Mutating a nanobody against thioredoxin

Target, thioredoxin: MSEDITSVDDQSFNSEVISCKGFVLVDFWAEWCRPCKSLMPYIEQLARDKKGKVKVCKFNVDGETDVPSKYGIQSIPTLIIFQDGKEIARKVGIINDLSSWVNNKIS

Starting nanobody binder, numbered sequentially: QLQLVESGGGLVQAGGSMRLSCAASGFPSFYYQGWHRQAPGKQRELVAKIEGGNTYYDDSVKGRFTISRDNTKNTVYLQMNSLKVEDTAVYYCAAGVETPDDMKMYWGQGTQVTVSS

Predicted starting complex, target first:
Amino acid sequence: MSEDITSVDDQSFNSEVISCKGFVLVDFWAEWCRPCKSLMPYIEQLARDKKGKVKVCKFNVDGETDVPSKYGIQSIPTLIIFQDGKEIARKVGIINDLSSWVNNKIS
Amino acid sequence: QLQLVESGGGLVQAGGSMRLSCAASGFPSFYYQGWHRQAPGKQRELVAKIEGGNTYYDDSVKGRFTISRDNTKNTVYLQMNSLKVEDTAVYYCAAGVETPDDMKMYWGQGTQVTVSS
Repeated sequence: MSEDITSVDDQSFNSEVISCKGFVLVDFWAEWCRPCKSLMPYIEQLARDKKGKVKVCKFNVDGETDVPSKYGIQSIPTLIIFQDGKEIARKVGIINDLSSWVNNKIS
Repeated sequence: QLQLVESGGGLVQAGGSMRLSCAASGFPSFYYQGWHRQAPGKQRELVAKIEGGNTYYDDSVKGRFTISRDNTKNTVYLQMNSLKVEDTAVYYCAAGVETPDDMKMYWGQGTQVTVSS
């Protein structure tokens, strides 16, 4: 488990993501999702590289369904970037260059 | 319209048996099919799955539960034997349709299984 990634669920999403000032990236994933697992090392690297600039969270959709339903998560992995609690970007599926995508959205 | 519909839940005495069914309509072949459950106050957990032709069972149900698929009916079953009170939960059918870049998720609405002592 990466020490730079916060696991969130339906109960903690508001406090960890919505009430957080600044940028938060949320990775919606599941243990049985092979594309999700292939992306995880890059999420972990991003969390290390952007510590202090972007808070990185992961939401396991197997656990609870309220937040995934609210944000229309129909496919995983899905990455959502929040700024001051508001969604500013999302990417469905594996992304070729995660770091560049994030840098483009937070600049 | 792609849908998963669970059936077969209800009340059963400890030590009893029950079979859950998950009928899939409009689905192509699946890479992932599985059963998950959520007990009161707990996170949803994987119970059994068929993935790439292989079966997996959580240790808590191994030897008691059997997942199977009837290809002619596009239906997945969970046969539950030797039921225990701790098996009480809402059981959800799940399906995943994988592409190279993502997995599209489909969940049923759940069926309640209550095991009484």

All structures here, and all judgments of whether binding rises, falls or holds, are computed rather than measured.

1. Does the binder bind better with Y31V and M103V? Its Tyr31, in CDR1, rests against target Arg34, and its Met103, in CDR3, against Trp32 and Cys33. Prediction: Yes, better, and this variant becomes the current lead. Val31 only grazes target Trp32, while Val103 keeps methionine's packing and its backbone hydrogen bonds to target Ser75 and Ile76. A compact valine may fit with less loss of flexibility, though either mutation could be responsible.

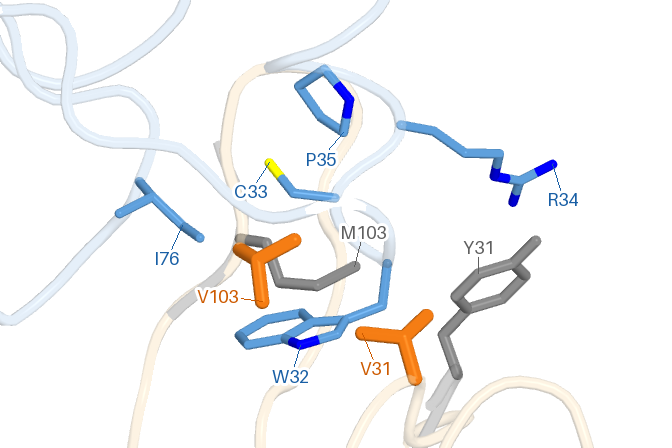
M103V and Y31V near target Trp32, Cys33, Arg34 and Ile76, with old side chains gray, new ones orange and target residues blue. In every panel, a dashed line is a polar contact in that particular model; the text counts only contacts that most of the models share.

2. Do E98R and T99D gain or lose affinity against the current lead? In CDR3, Glu98 touches target Arg34 and Pro35 and forms a salt bridge with the arginine; Thr99 skims Pro35. Prediction: They lose a great deal. Asp99 still skims the proline, but Arg98 brings a positive charge beside target Arg34, probably turning attraction into repulsion.

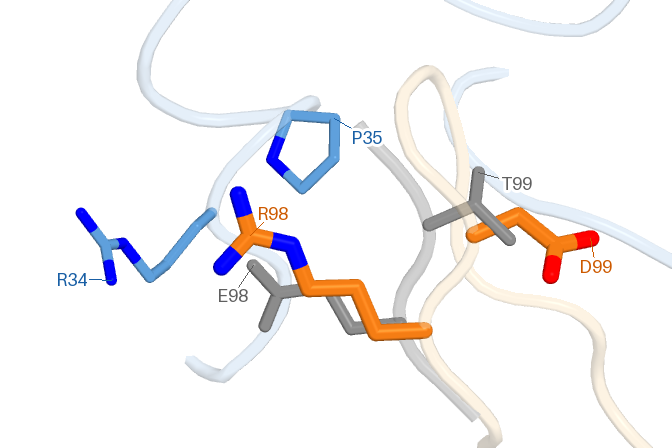
E98R and T99D beside target Arg34 and Pro35.

3. Is binding stronger or weaker with D101I and D102L? In CDR3, Asp101 shares a backbone hydrogen bond with target Ile94, and Asp102 hydrogen-bonds to Ser75. Prediction: Stronger, and both mutations are kept. Ile101 preserves the backbone bond, and Leu102 lies against target Ser75 and Gly93, although binder Val103 loses its Ser75 bond. This uncharged patch probably accepts hydrocarbon more readily than carboxylates, which are costly to strip of water.

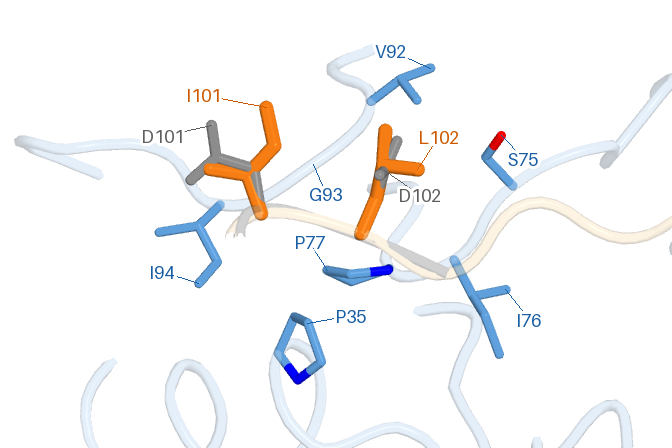
D102L and D101I with target Ser75, Gly93 and Ile94.

4. Are I101D and V103M likely to strengthen binding? Binder Ile101 and Val103 bond to the backbones of target Ile94 and Ile76, and Val103 touches Trp32 and Cys33. Prediction: No, they probably weaken it greatly. Both bonds survive and Met103 adds packing with target Ile76, so the contacts do not explain the loss. The restored charge or the longer side chain may be costly.

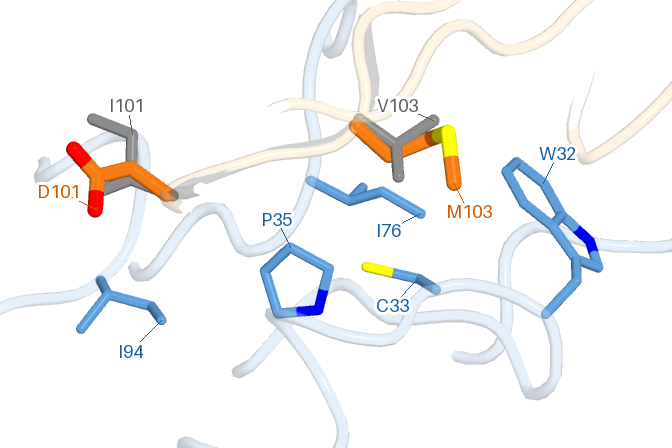
V103M and I101D with target Trp32, Cys33, Ile76 and Ile94.

5. Do K49Y and K104Y make a better binder? Lys49, in CDR2, forms a salt bridge with target Asp62, while Lys104, in CDR3, brushes Gln74 and Ser75. Prediction: No, a worse one. Tyr49 meets target Trp32 and Tyr104 meets Ser75, but the added packing apparently fails to repay the lost salt bridge.

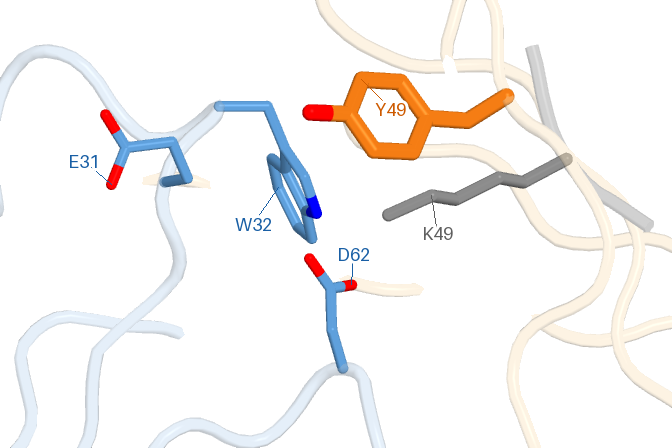
K49Y near target Glu31, Trp32 and Asp62.

6. Does the binder bind better with Y32M and E98H? Its Tyr32, in CDR1, leans on target Trp32, and its Glu98 on Arg34 and Pro35. Prediction: No, worse. Met32 still reaches the tryptophan, but His98 makes only faint contact with target Arg34 and Pro35. Losing the acid, the aromatic pairing or both could account for this.

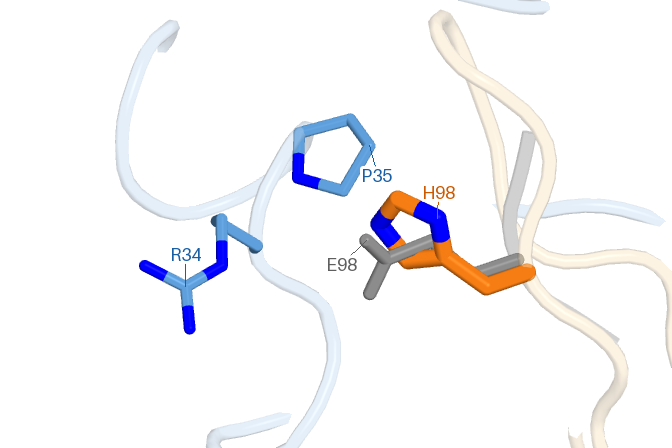
E98H beside target Arg34 and Pro35.

7. Do E51Y and V103F gain or lose affinity? Glu51, in CDR2, touches target Trp32 near the like-charged Asp62, and binder Val103 covers Trp32 and Cys33. Prediction: They lose heavily. Tyr51 packs against target Trp32 and hydrogen-bonds to its backbone, while Phe103 trades Cys33 packing for Ile76. Framework contacts with target Thr65 also disappear, suggesting that the bulky rings disturb the fit.

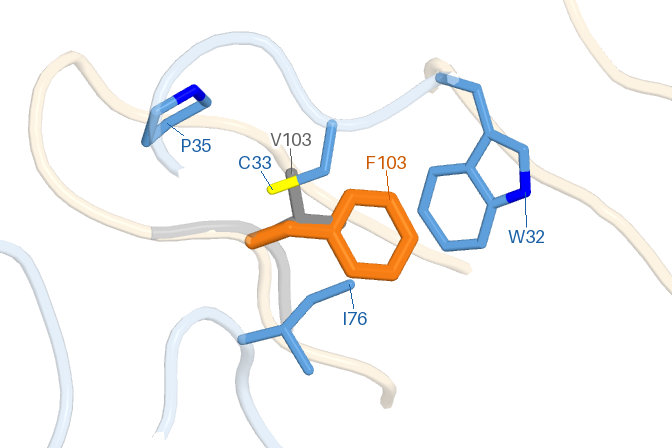
V103F among target Trp32, Cys33, Pro35 and Ile76.

8. Is binding stronger or weaker with E98D and V103L? Binder Glu98 lies along target Arg34 and Pro35, and Val103 along Trp32 and Cys33. Prediction: Much weaker. Asp98 forms a salt bridge with target Arg34 but gives up glutamate's packing, while Leu103 adds contact with Ile76. The acid may be too short, or the leucine too large.

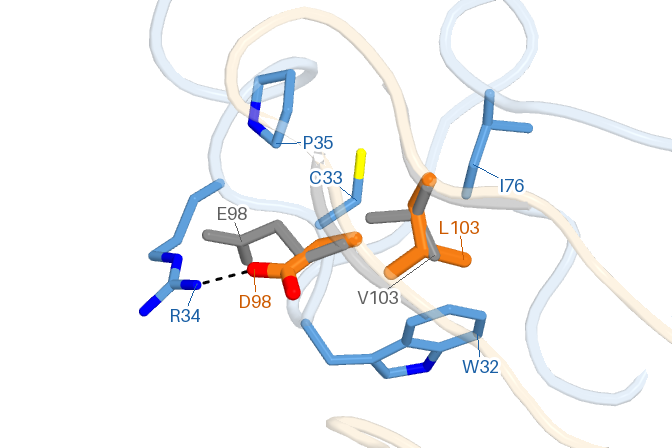
V103L and E98D with target Trp32, Cys33, Arg34, Pro35 and Ile76.

9. Are E51V and M105L likely to strengthen binding? Binder Glu51 and CDR3's Met105 both touch target Trp32; the first sits near Asp62, and the second bonds to the Gln74 backbone. Prediction: Yes, likely, and both join the current lead. Val51 keeps the tryptophan contact, while Leu105 retains methionine's contacts and adds packing with target Gln74 and Ile76. Relief of charge repulsion and a snugger fit may both contribute.

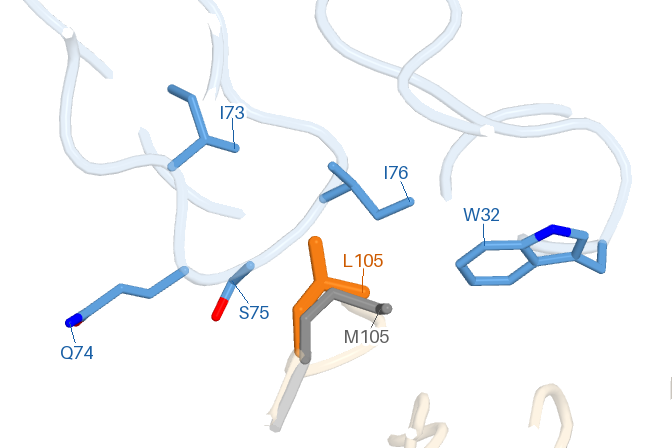
M105L among target Trp32, Gln74 and Ile76.

10. Do L102I and L105T make a better binder? Its Leu102 touches target Ser75 and Gly93, and its Leu105 nestles among Trp32, Gln74 and Ile76. Prediction: No, a far worse one. Ile102 exchanges target Gly93 for Val92, and Thr105 keeps only the backbone bond to Gln74. Small, polar threonine probably leaves a hydrophobic patch uncovered.

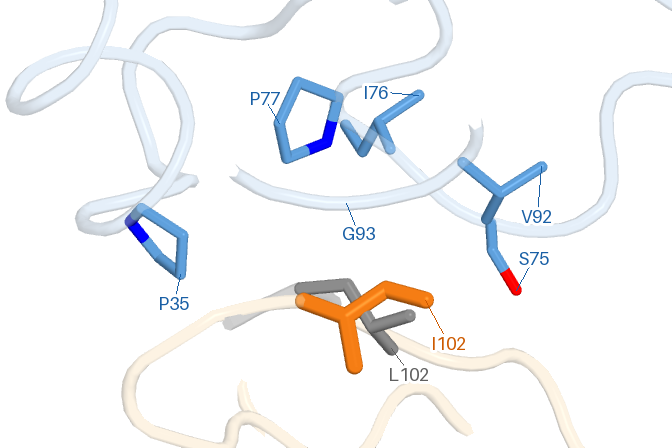
L102I near target Ser75, Val92 and Gly93.

11. Does the binder bind better with V31L and V103K? Both valines contact target Trp32, and Val103 also touches Cys33 and bonds to the Ile76 backbone. Prediction: No, far worse. The binder docks differently, with Leu31 against target Trp32, Ile73, Gln74 and Ile76, and Lys103 without a lasting partner. The cost of burying a charge plausibly drives the rearrangement.

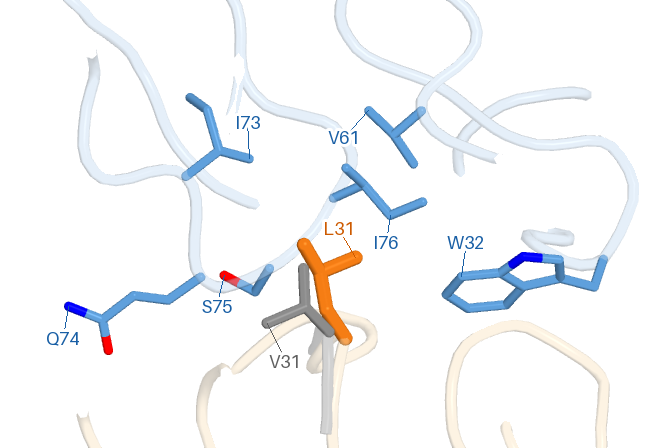
V31L near target Trp32, Ile73, Gln74 and Ile76, with the old binder overlaid on the new pose.

12. Do V31Y and T99I gain or lose affinity? Binder Val31 rests on target Trp32, while Thr99 hardly reaches Pro35. Prediction: They lose a lot. Tyr31 contacts target Arg34 instead, and Ile99 stays marginal. Leaving the tryptophan seems the likelier cause, though the two mutations are not separated.

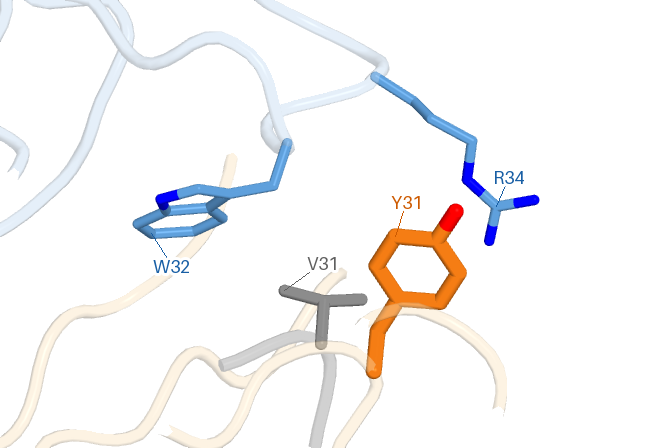
V31Y with target Trp32 and Arg34.

13. Is binding stronger or weaker with L102P and V103W? Binder Leu102 meets target Ser75 and Gly93, and Val103 meets Trp32 and Cys33. Prediction: Much weaker. Pro102 adds target Val92, and Trp103 spreads onto Arg34 and Pro35, where binder Glu98 loses its packing. Binder Ile101 also loses its backbone bond to Ile94, so the large ring or the rigid proline probably distorts CDR3.

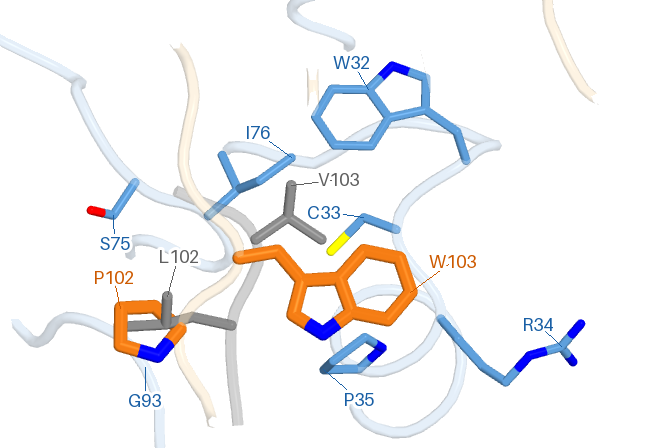
V103W and L102P with target Trp32, Arg34, Pro35, Ser75 and Gly93.

14. Are E98W and I101S likely to strengthen binding? Binder Glu98 pairs with target Arg34 and touches Pro35, while Ile101 bonds to the Ile94 backbone. Prediction: No, they probably weaken it. Ser101 keeps that bond, but Trp98 only grazes target Arg34 and Pro35. The missing salt bridge and packing are a plausible cause.

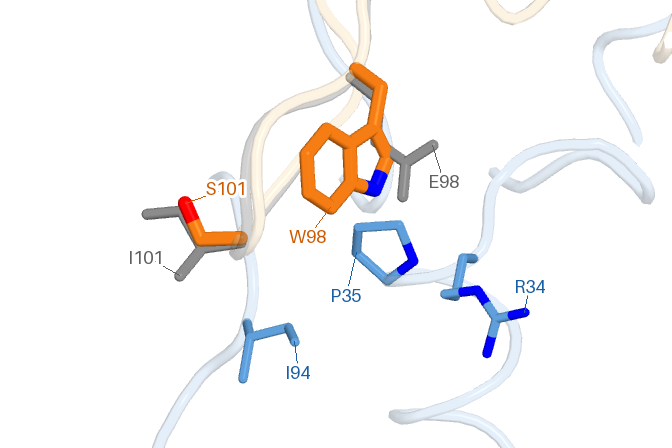
I101S and E98W near target Arg34, Pro35 and Ile94.

15. Do I101V and L105I make a better binder? Its Ile101 bonds to target Ile94, and its Leu105 bonds to Gln74 while packing there and against Trp32 and Ile76. Prediction: No, it is about the same, and the current lead stands. Both backbone bonds persist, and Ile105 still touches target Trp32 and Ile76, suggesting that similar aliphatic side chains can serve.

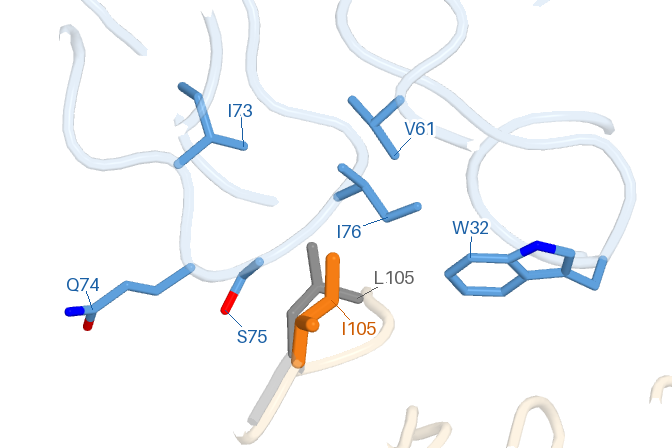
L105I among target Trp32, Gln74 and Ile76.

16. Does the binder bind better with G96A and V97A? Neither Gly96 nor Val97, in CDR3, makes lasting contact with the target. Prediction: Yes, better, and both mutations are kept. Ala96 now touches target Trp32, while Ala97 remains out of contact. The added methyl group may fill a gap or steady the loop, though V97A could also contribute.

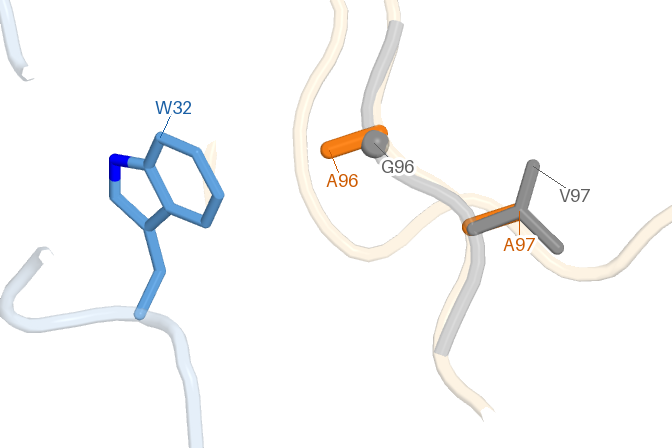
G96A and V97A near target Trp32.

Variant 16 is the best overall and is predicted to bind far better than the start. It carries Y31V, E51V, G96A, V97A, D101I, D102L, M103V and M105L.

Final binder: QLQLVESGGGLVQAGGSMRLSCAASGFPSFVYQGWHRQAPGKQRELVAKIVGGNTYYDDSVKGRFTISRDNTKNTVYLQMNSLKVEDTAVYYCAAAAETPILVKLYWGQGTQVTVSS

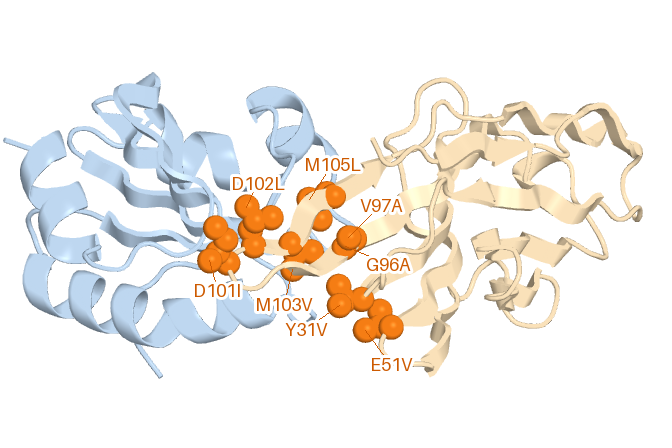
The final complex, with the target pale blue, the binder pale orange and side chains that differ from the start as orange spheres.

What does this thioredoxin want from a binder? Because the mutations come in pairs, single-position preferences are inferences. The predictions favor surrounding target Trp32 with binder Tyr32 and compact hydrophobic residues: valine at 31, 51 and 103, alanine at 96, and leucine or isoleucine at 105. They favor aliphatic side chains at binder 101 and 102, and backbone hydrogen bonds from 101, 103 and 105 to target Ile94, Ile76 and Gln74. Charge is favored where it has a partner, as binder Glu98 has in target Arg34 and Lys49 in Asp62. The predictions disfavor like charges beside those two target residues, tyrosine at binder 31, a small polar residue at 105, and anything larger than valine at 103, even when it adds contacts.